Tuning a minibinder against a CheC-like protein

A tyrosine juts from a helix of the target, a CheC-like domain-containing protein from Methanolobus, offering a ring to pack against and a hydroxyl to hydrogen bond. The starting design, a 72-residue minibinder, meets it with two helices and the long loop between them. All structures and outcomes here are computed predictions, untested by experiment.

Target sequence: MTRQLDNFLIDAFKEIGSIGMGNATTALSQLIEKRVQLNLSDARLFEPSAIIDIIPDSITMTGIMIPIHGDMNGLVMLLFEFGNAVYLSNLLLQSIEHEDDPSIYESALLETGNIIAGSYLNSLSSFLNLKIMHSVPDISIGNIEEILKKSLNMMHKEPEGILNMETMFMVYTSEKDVGAGTIYGDMFLLLEEESLDRMQNSIQEMLK

Starting binder: MTKEELKEFIKDELPKRSELAVDIFRKYAGSSSSGGFKPFDEDDMSDEDRELLRKIFEIKFELYKLWRELNQ

The predicted pose of the binder on its target:
């Protein structure tokens, strides 16, 4: 797959991503009862080996990993820096009285991952006219190298390409609108070669 | 400052900023009988701590963006 065709694919993915993020925004706003804005700031396609250079290895990440299957096979990996993940969990758990149980924290973040990835994958599936399903998410805390290792173990085949979508979360916590809540995250779509090829072919057929 | 020196600076600063944010959250999080975390309403934070937290997240975001540019 060449970089020039990748630029066209990237523009398509930015458009698909914006639709999916809009749907995710609505669902998340209802869940946390706060105004949320999700923006896709950039999209990039690169080789799997480049991911460890994109994320600094000194920071602790929370990774939500969601296998996908059907007409496309691979993995969605949603990453939040640790401080961002703590802030997000605080928002998610405010409206629910609960026991002191770390699994509640993880369950809330897993549900967030389902909403974001599900909204994106639904938009992708509709746009490409491909059947894309996802499995039960898993969660891991570690540096990028540890999370990537776990992600690769969850995949049937080694990924051939990674589509990264830089996502900025804006959360407005009060009407004062000074919110603490500019959170960023990254979404990586790790795809097998056949999935990349099918995606490219579907987009080319749309263009004729 | 060289590109590599700037990369090392960012690698050192990002975790420090994350810990500062967590320290502010701990100030408002209640203790539980099991030592866990109790979430709190952000509206209960002092204006000073809210502004400090906002700055911490902005600095983390800017450092992260700079890292991405340097590794491009």
């Amino acid at each position: 797959m060449t970089r020039q065709l990748d630029n066209f694919l990237i523009d398509a993915f930015k458009e698909i991503g914006s639709i999916g993020m809009g749907n995710a925004t609505t669902a998340l706003s209802q869940l946390i009862e706060k105004r949320v804005q999700l923006n896709l700031s950039d999209a990039r396609l690169f080789e799997p080996s480049a991911i460890i250079d994109i994320i600094p290895d000194s920071i602790t990440m929370t990774g939500i990993m969601i296998p996908i299957h059907g007409d496309m096979n691979g993995l969605v990996m949603l990453l939040f820096e640790f401080g961002n993940a703590v802030y997000l969990s605080n928002l998610l758990l405010q409206s629910i009285e609960h026991e002191d149980d770390p699994s509640i924290y993880e369950s809330a973040l897993l549900e967030t991952g389902n909403i974001i990835a599900g909204s994106y994958l639904n938009s992708l599936s509709s746009f490409l006219n491909l059947k894309i399903m996802h499995s039960v998410p898993d969660i891991s805390i570690g540096n990028i190298e540890e999370i990537l290792k776990k992600s690769l173990n969850m995949m049937h085949k080694e990924p051939e390409g990674i589509l990264n979508m830089e996502t900025m979360f804006m959360v407005y916590t009060s009407e004062k609108d000074v919110g603490a809540g500019t959170i960023y995250g990254d979404m990586f779509l790790l795809l097998e070669e056949e999935s990349l090829d099918r995606m490219q072919n579907s987009i080319q057929e749309m263009l004729k | 400052m060289t590109k590599e020196e700037l990369k090392e600076f960012i690698k050192d600063e990002l975790p420090k900023r994350s810990e500062l944010a967590v320290d502010i959250f701990r100030k408002y999080a209640g203790s539980s009988s099991s030592g866990g975390f109790k979430p709190f309403d952000e509206d209960d934070m002092s204006d000073e701590d809210r502004e400090l937290l906002r700055k911490i997240f902005e600095i983390k975001f800017e450092l992260y963006k700079l890292w991405r540019e340097l590794n491009q």

Each variant adds mutations to the parent sequence, the best binder so far. Because the mutations arrive in groups, any explanation that singles one out is an inference.

With S18Y/V22F/D43H, the predicted affinity of the binder for the target falls. In helix 1, S18 hydrogen bonds to target E81 and the backbone of G83, whereas tyrosine only packs against target I59 and E81. F22 keeps the contact with target F82, and H43 in the loop gains a hydrogen bond to target D177. The lost serine bonds may outweigh that gain.

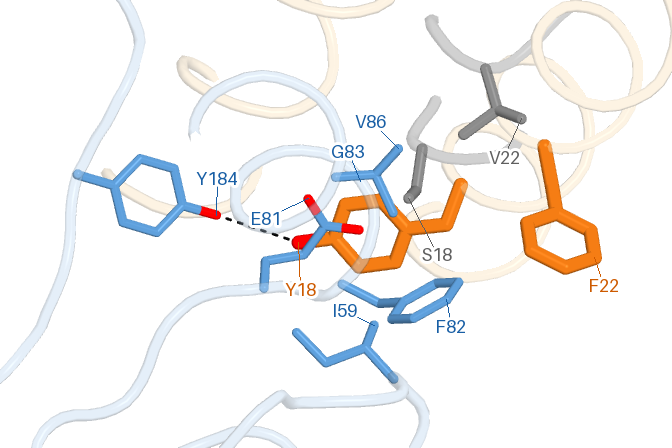
S18Y and V22F near target I59, E81, F82 and G83, with old side chains gray, new ones orange and target residues blue. The close-ups each come from a single predicted structure, whose polar contacts are dashed; the text counts only contacts that most of the models share.

With L14M/S34N/F40Q in place, predicted binding is weaker than for the parent sequence. M14 in helix 1 still touches target I59 and adds P56, but the loop loosens. N34 drops the serine's hydrogen bond to target D100, and Q40 loses the backbone bonds to target N90 and Q94 along with the packing on N90.

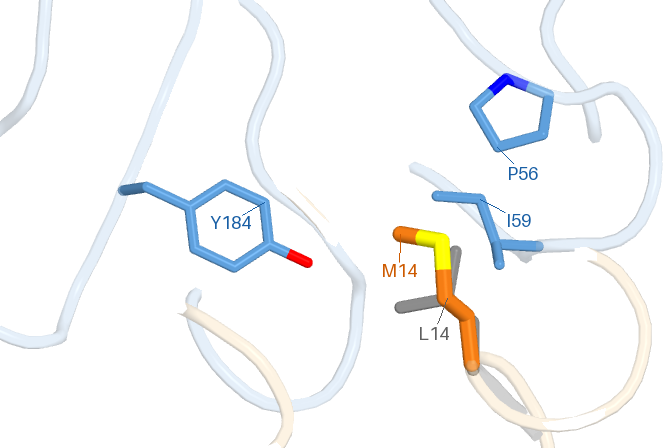
L14M beside target P56, I59 and Y184.

Variant V22Q/S34R/W67H has lower computed affinity than the parent sequence. W67 in helix 2 hydrogen bonds to the target backbone at D53 and I54, while the smaller histidine misses D53. R34 trades the bond to target D100 for packing on P102, and Q22 stays against target F82.

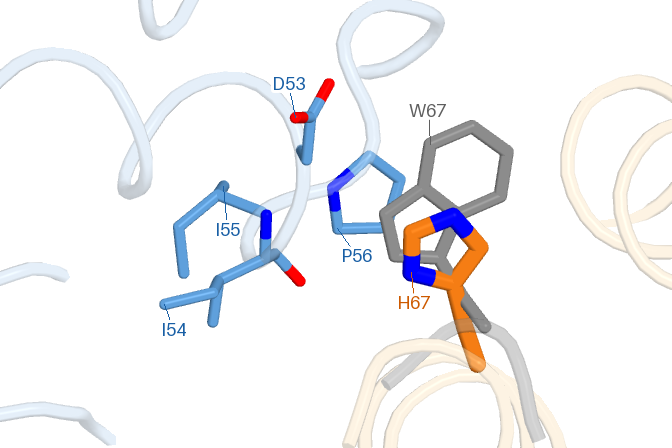
W67H beside target D53, I54, I55 and P56.

With L53R/Y64F/R68N, all in helix 2, predicted affinity stays about where it was. Lacking a hydroxyl, F64 loses the bond to target D186 but spreads onto I59 and E81. N68 replaces salt bridges to target E166 and D186 with hydrogen bonds to E166 and Y184, and R53 reaches Y87, the target's jutting tyrosine. New packing may offset the lost charge pairing.

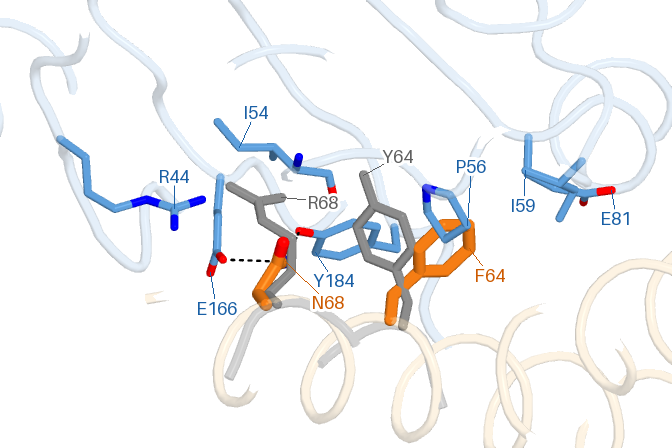
R68N and Y64F among target I59, E81, E166 and Y184.

With S32H/S34R/P39W in place, modelled binding is about the same as for the parent sequence. The loop gives up its serine hydrogen bonds to target D100. W39 retains the proline's contacts with target L93 and H98 and adds packing and a backbone bond to Y105, perhaps an even exchange.

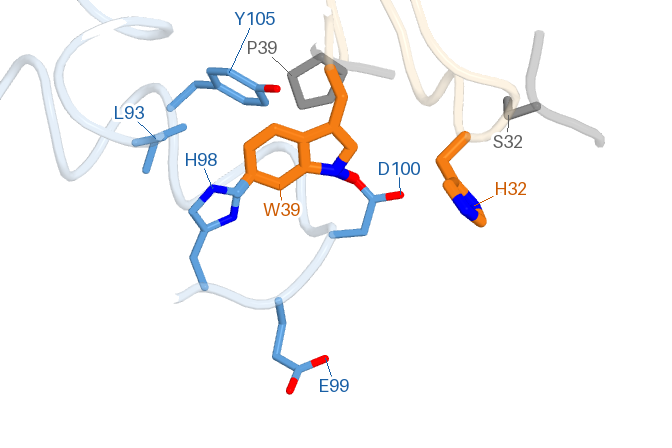
P39W and S32H near target L93, H98, D100 and Y105, with the old binder laid onto the new pose.

Variant F40Y/Y64R/R68M roughly matches the parent sequence in predicted affinity. M68 still lies against target I54 and E166 but cannot form salt bridges, and R64 takes over those to target E166 and D186. These acidic strand residues seem to accept a positive charge from either turn of helix 2. Y40 behaves as the phenylalanine does.

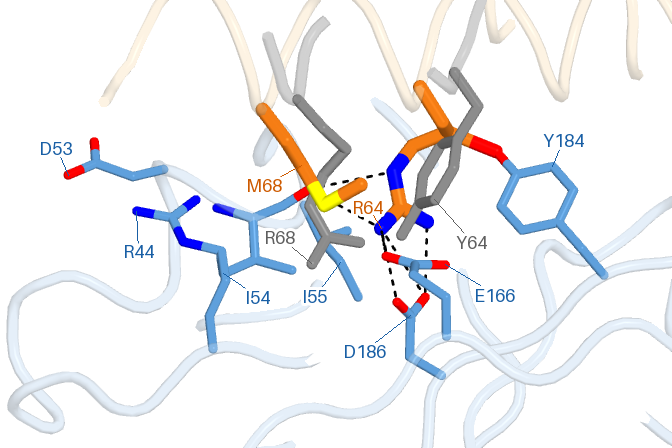
Y64R and R68M facing target I54, E166, Y184 and D186.

With D41N/E42V/R54E, the binder's predicted affinity rises. In the loop, V42 gives up the glutamate's hydrogen bond to target Y87, but nestles against Y87, N90 and Q94 and makes a backbone bond to Q94. N41 turns a glancing contact with target Q94 into packing, as E54 in helix 2 does with target A180. Shedding negative charge probably helps the loop settle on this uncharged stretch of helix. This variant becomes the parent sequence.

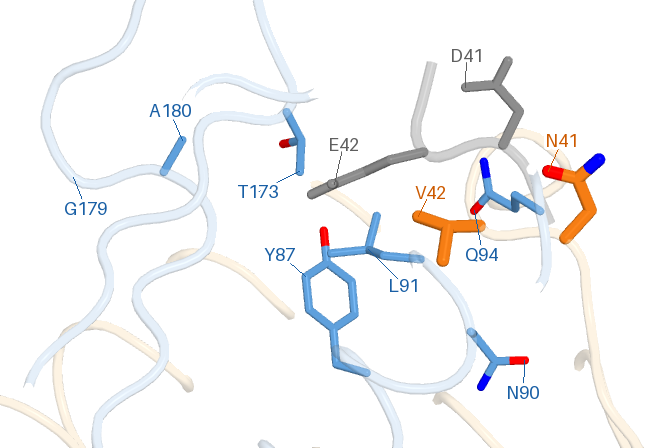
E42V and D41N against target Y87, N90, L91 and Q94.

With S18H/F25W/S34W/P39T in place, predicted binding is far weaker than for the new parent sequence. H18 keeps the bond to target E81, and W34 finds a broad surface including target F82, Y105 and L109. However, the binder shifts: W25 in helix 1 loses target V86 and Y87, and T39 leaves the proline's seat around target L93 and H98. A large new contact need not repay the disruption of existing ones.

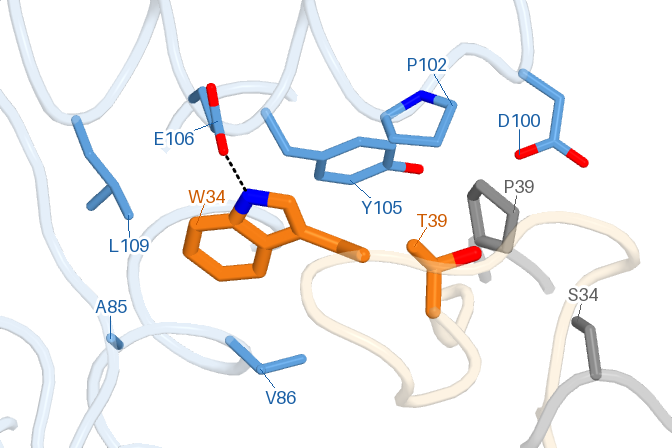
S34W and P39T near target V86, P102, Y105 and E106, with the old binder laid onto the new pose.

Variant F57A/F61T/W67V has much lower computed affinity than the parent sequence. Each mutation strips an aromatic ring from helix 2. A57 loses target Y87, T61 loses target M168, and V67 loses the hydrogen bonds to the target backbone. The binder moves, and its K11 no longer pairs with target D57, suggesting that these large side chains together help seat both helices.

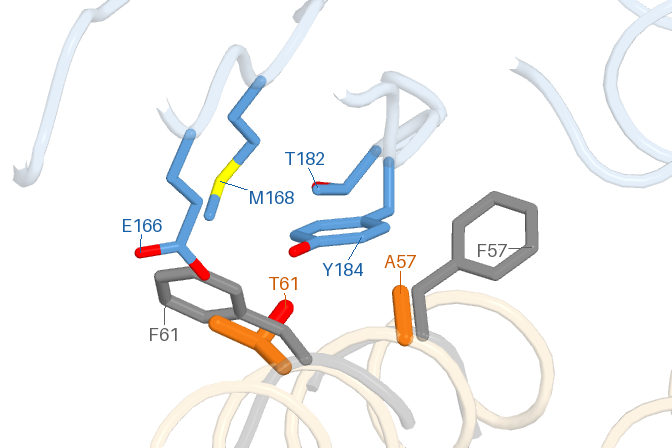
F57A and F61T near target M168, T182 and Y184, with the old binder laid onto the new pose.

With K11S/S18A/E54P/R68Y, predicted affinity falls sharply. The binder cannot be placed reliably, so its new contacts are unknown. The mutations remove the charges that pair with target D57, E166 and D186, and the hydroxyl that bonds to target E81. Proline may also distort helix 2.

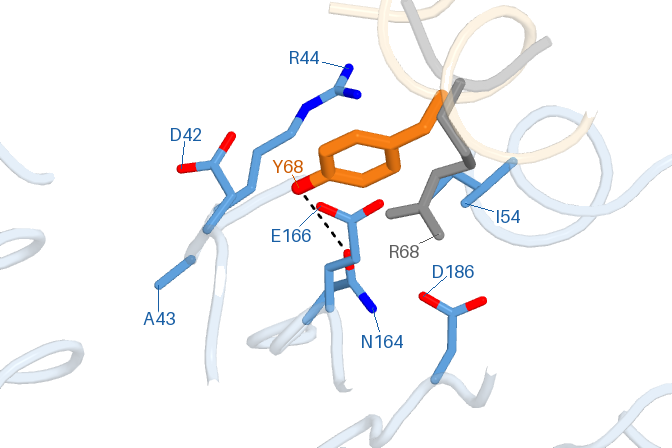
R68Y near target R44, I54, E166 and D186.

With V22F/P39Q/Y64V in place, modelled binding is about as strong as for the parent sequence. In a shifted pose, F22 extends from target F82 to G83 and V86, while Q39 rests on target H98 and Y105. V64 loses the bond to target D186 and only grazes the surface, a loss that the extra helix 1 packing may balance.

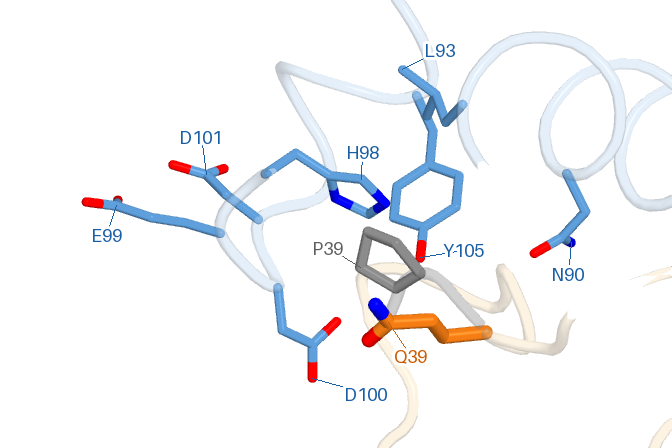
P39Q among target L93, H98, D100 and Y105.

Variant F37H/F57I/Q72H has reduced predicted affinity relative to the parent sequence. In the loop, F37 lies against target F82 and Y105, whereas the more polar histidine merely brushes target P102. I57 keeps target Y87 but loses G181, and the binder's terminal residue hardly engages either way. Lost packing is the likely cost.

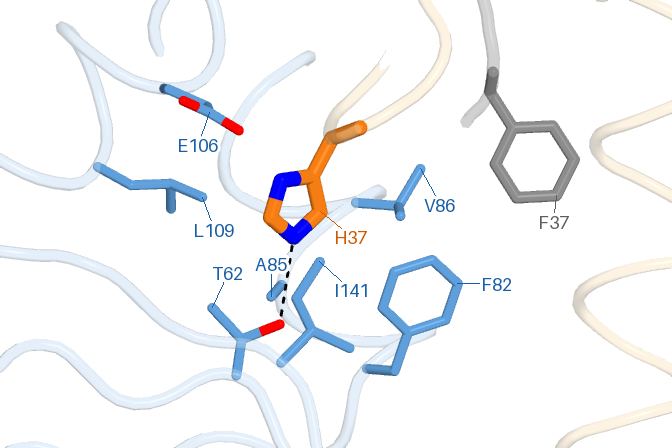
F37H near target F82, A85, V86 and L109, with the old binder laid onto the new pose.

With L14M/F40Y/Y64I, computed affinity drops. M14 loses target P56, and I64 exchanges target P56, Y184 and D186 for I59, although Y40 gains target Y87. Since the variant containing Y64V holds level, losing the binder's Y64 is unlikely to be the whole explanation.

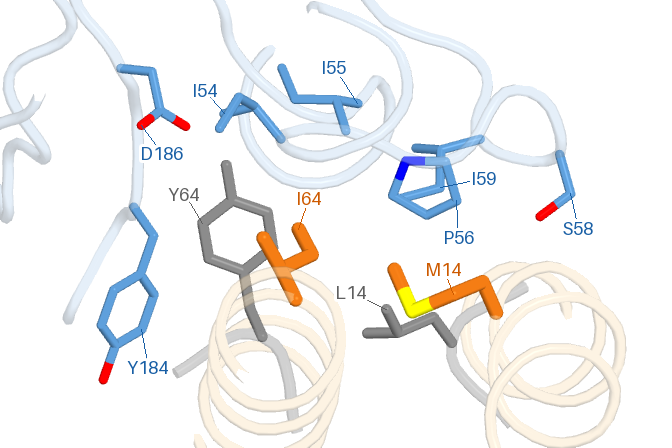
Y64I and L14M around target P56, I59, Y184 and D186.

With L14S/L53I/R68Y in place, predicted binding is far weaker than for the parent sequence, and no trustworthy arrangement emerges to explain why. In the parent, L14 covers target P56 and I59, L53 touches target Y87, and R68 pairs with target E166 and D186. A small polar serine and an uncharged tyrosine are plausibly poor substitutes.

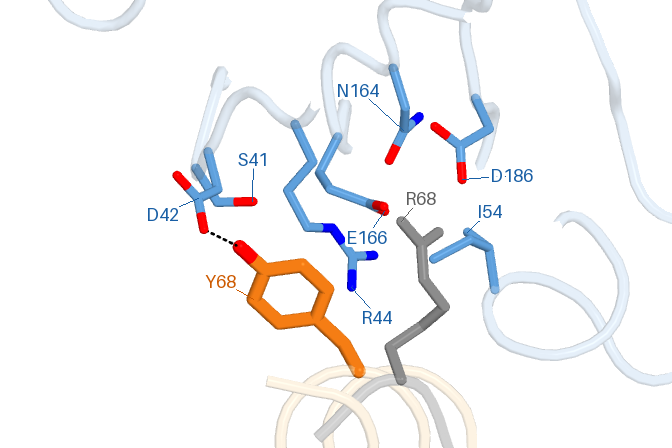
R68Y beside target R44, N164, E166 and D186.

Variant F57W/Y64F/R68L/N71K has greatly decreased predicted affinity, again without a dependable pose. Tryptophan may be too large for the place F57 occupies beside target Y87, leucine cannot keep the arginine's salt bridges, and K71 could bring positive charge near target R44. These remain guesses.

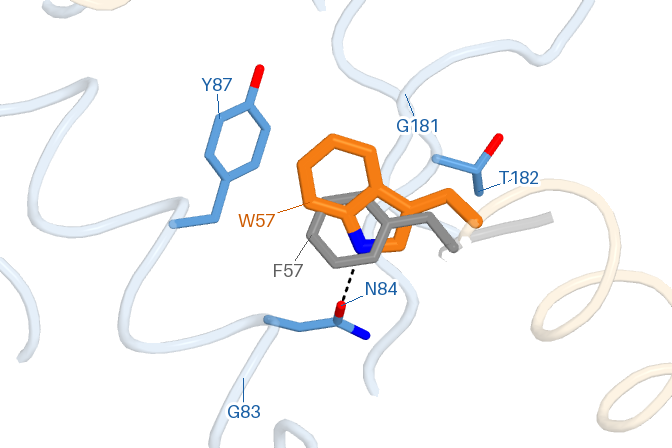
F57W near target G83, N84, Y87 and G181.

With M45F/F61R/Y64F/K65R, predicted affinity rises. The binder shifts, and R61 and R65 both form salt bridges to target E166, where F61 offered only packing and K65 no steady contact. F64 leaves target D186 for a largely hydrophobic patch of I55, P56, I59 and M61. In the loop, F45 reaches target Y87, which methionine did not hold. Earlier variants containing Y64F show no gain, so the combination probably matters. This variant becomes the parent sequence.

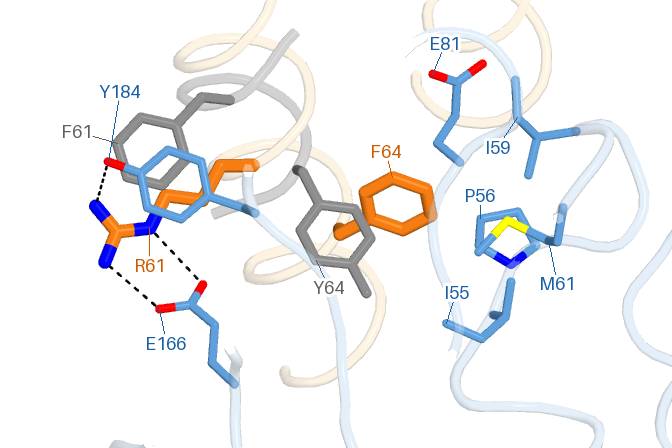
Y64F and F61R among target P56, I59, M61, E166 and Y184.

With K38L/L53V/E54A in place, predicted binding is stronger than for the parent sequence. Where K38 had no lasting contact, L38 in the loop makes a backbone hydrogen bond to target N90. V53 stays on target Y87, and A54 just grazes target G181. Since the new bond uses the backbone, any benefit from leucine may lie in how the loop sits. These mutations are carried forward.

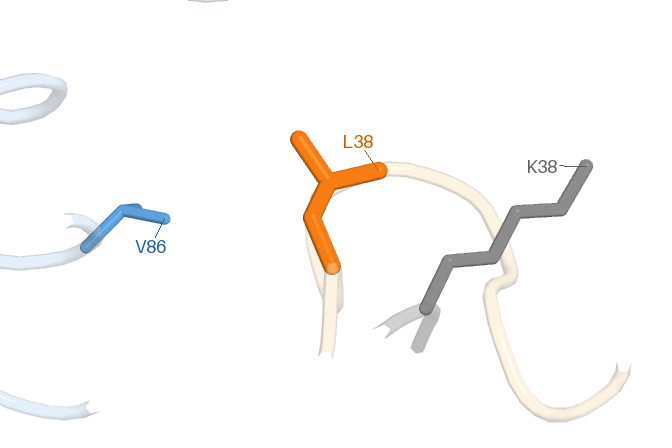
K38L near target V86.

Variant S18K/V53L/K60Q/R65K is about level with the parent sequence in computed affinity. K18 trades the hydrogen bond to target E81 for packing on F82. In helix 2, Q60 replaces a salt bridge to target E81 with a hydrogen bond, L53 remains on target Y87, and K65 preserves the salt bridges to target D42 and E166. Most of these roles evidently survive a change of side chain.

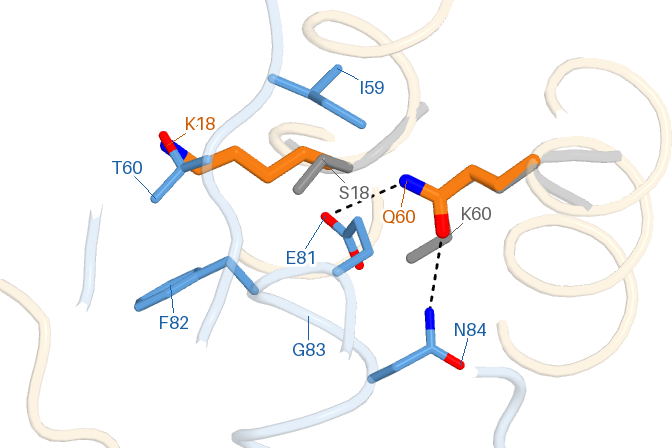
K60Q and S18K beside target E81, F82 and N84.

The best design overall carries K38L/D41N/E42V/M45F/L53V/R54A/F61R/Y64F/K65R. It has a confidently modelled interface and is predicted to bind far better than the starting binder.

Final binder: MTKEELKEFIKDELPKRSELAVDIFRKYAGSSSSGGFLPFNVDDFSDEDRELVAKIFEIKRELFRLWRELNQ

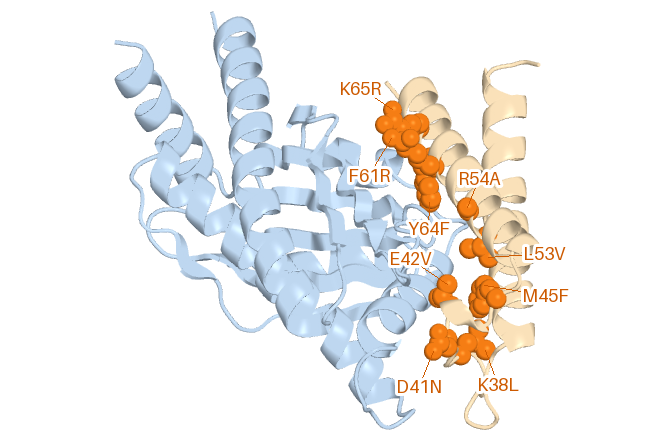
The final complex, with the target pale blue, the binder pale orange and side chains that differ from the start as orange spheres.

The predictions favor a binder that surrounds target Y87 with hydrophobic side chains, here F25, F40, V42, F45, V53 and F57. They also favor uncharged residues at binder positions 38, 41 and 42, in a loop whose backbone bonds to target N90 and Q94. Along helix 2, positive charges at 61, 65 and 68 suit the target's acidic D42, E166 and D186, while position 60 can meet target E81 with lysine or glutamine. The hydrophobic patch around target P56 and I59 is well served by the binder's L14, F64 and W67, with K11 pairing with target D57 alongside.

The predictions argue against replacing the binder's L14, F57 or W67, since every variant that does so fares worse, though always with other mutations present. Tyrosine or leucine at binder position 68 also warrants caution, although asparagine and methionine are tolerated when accompanying mutations supply new contacts. Added bulk is best avoided where it pulls the binder away from target Y87.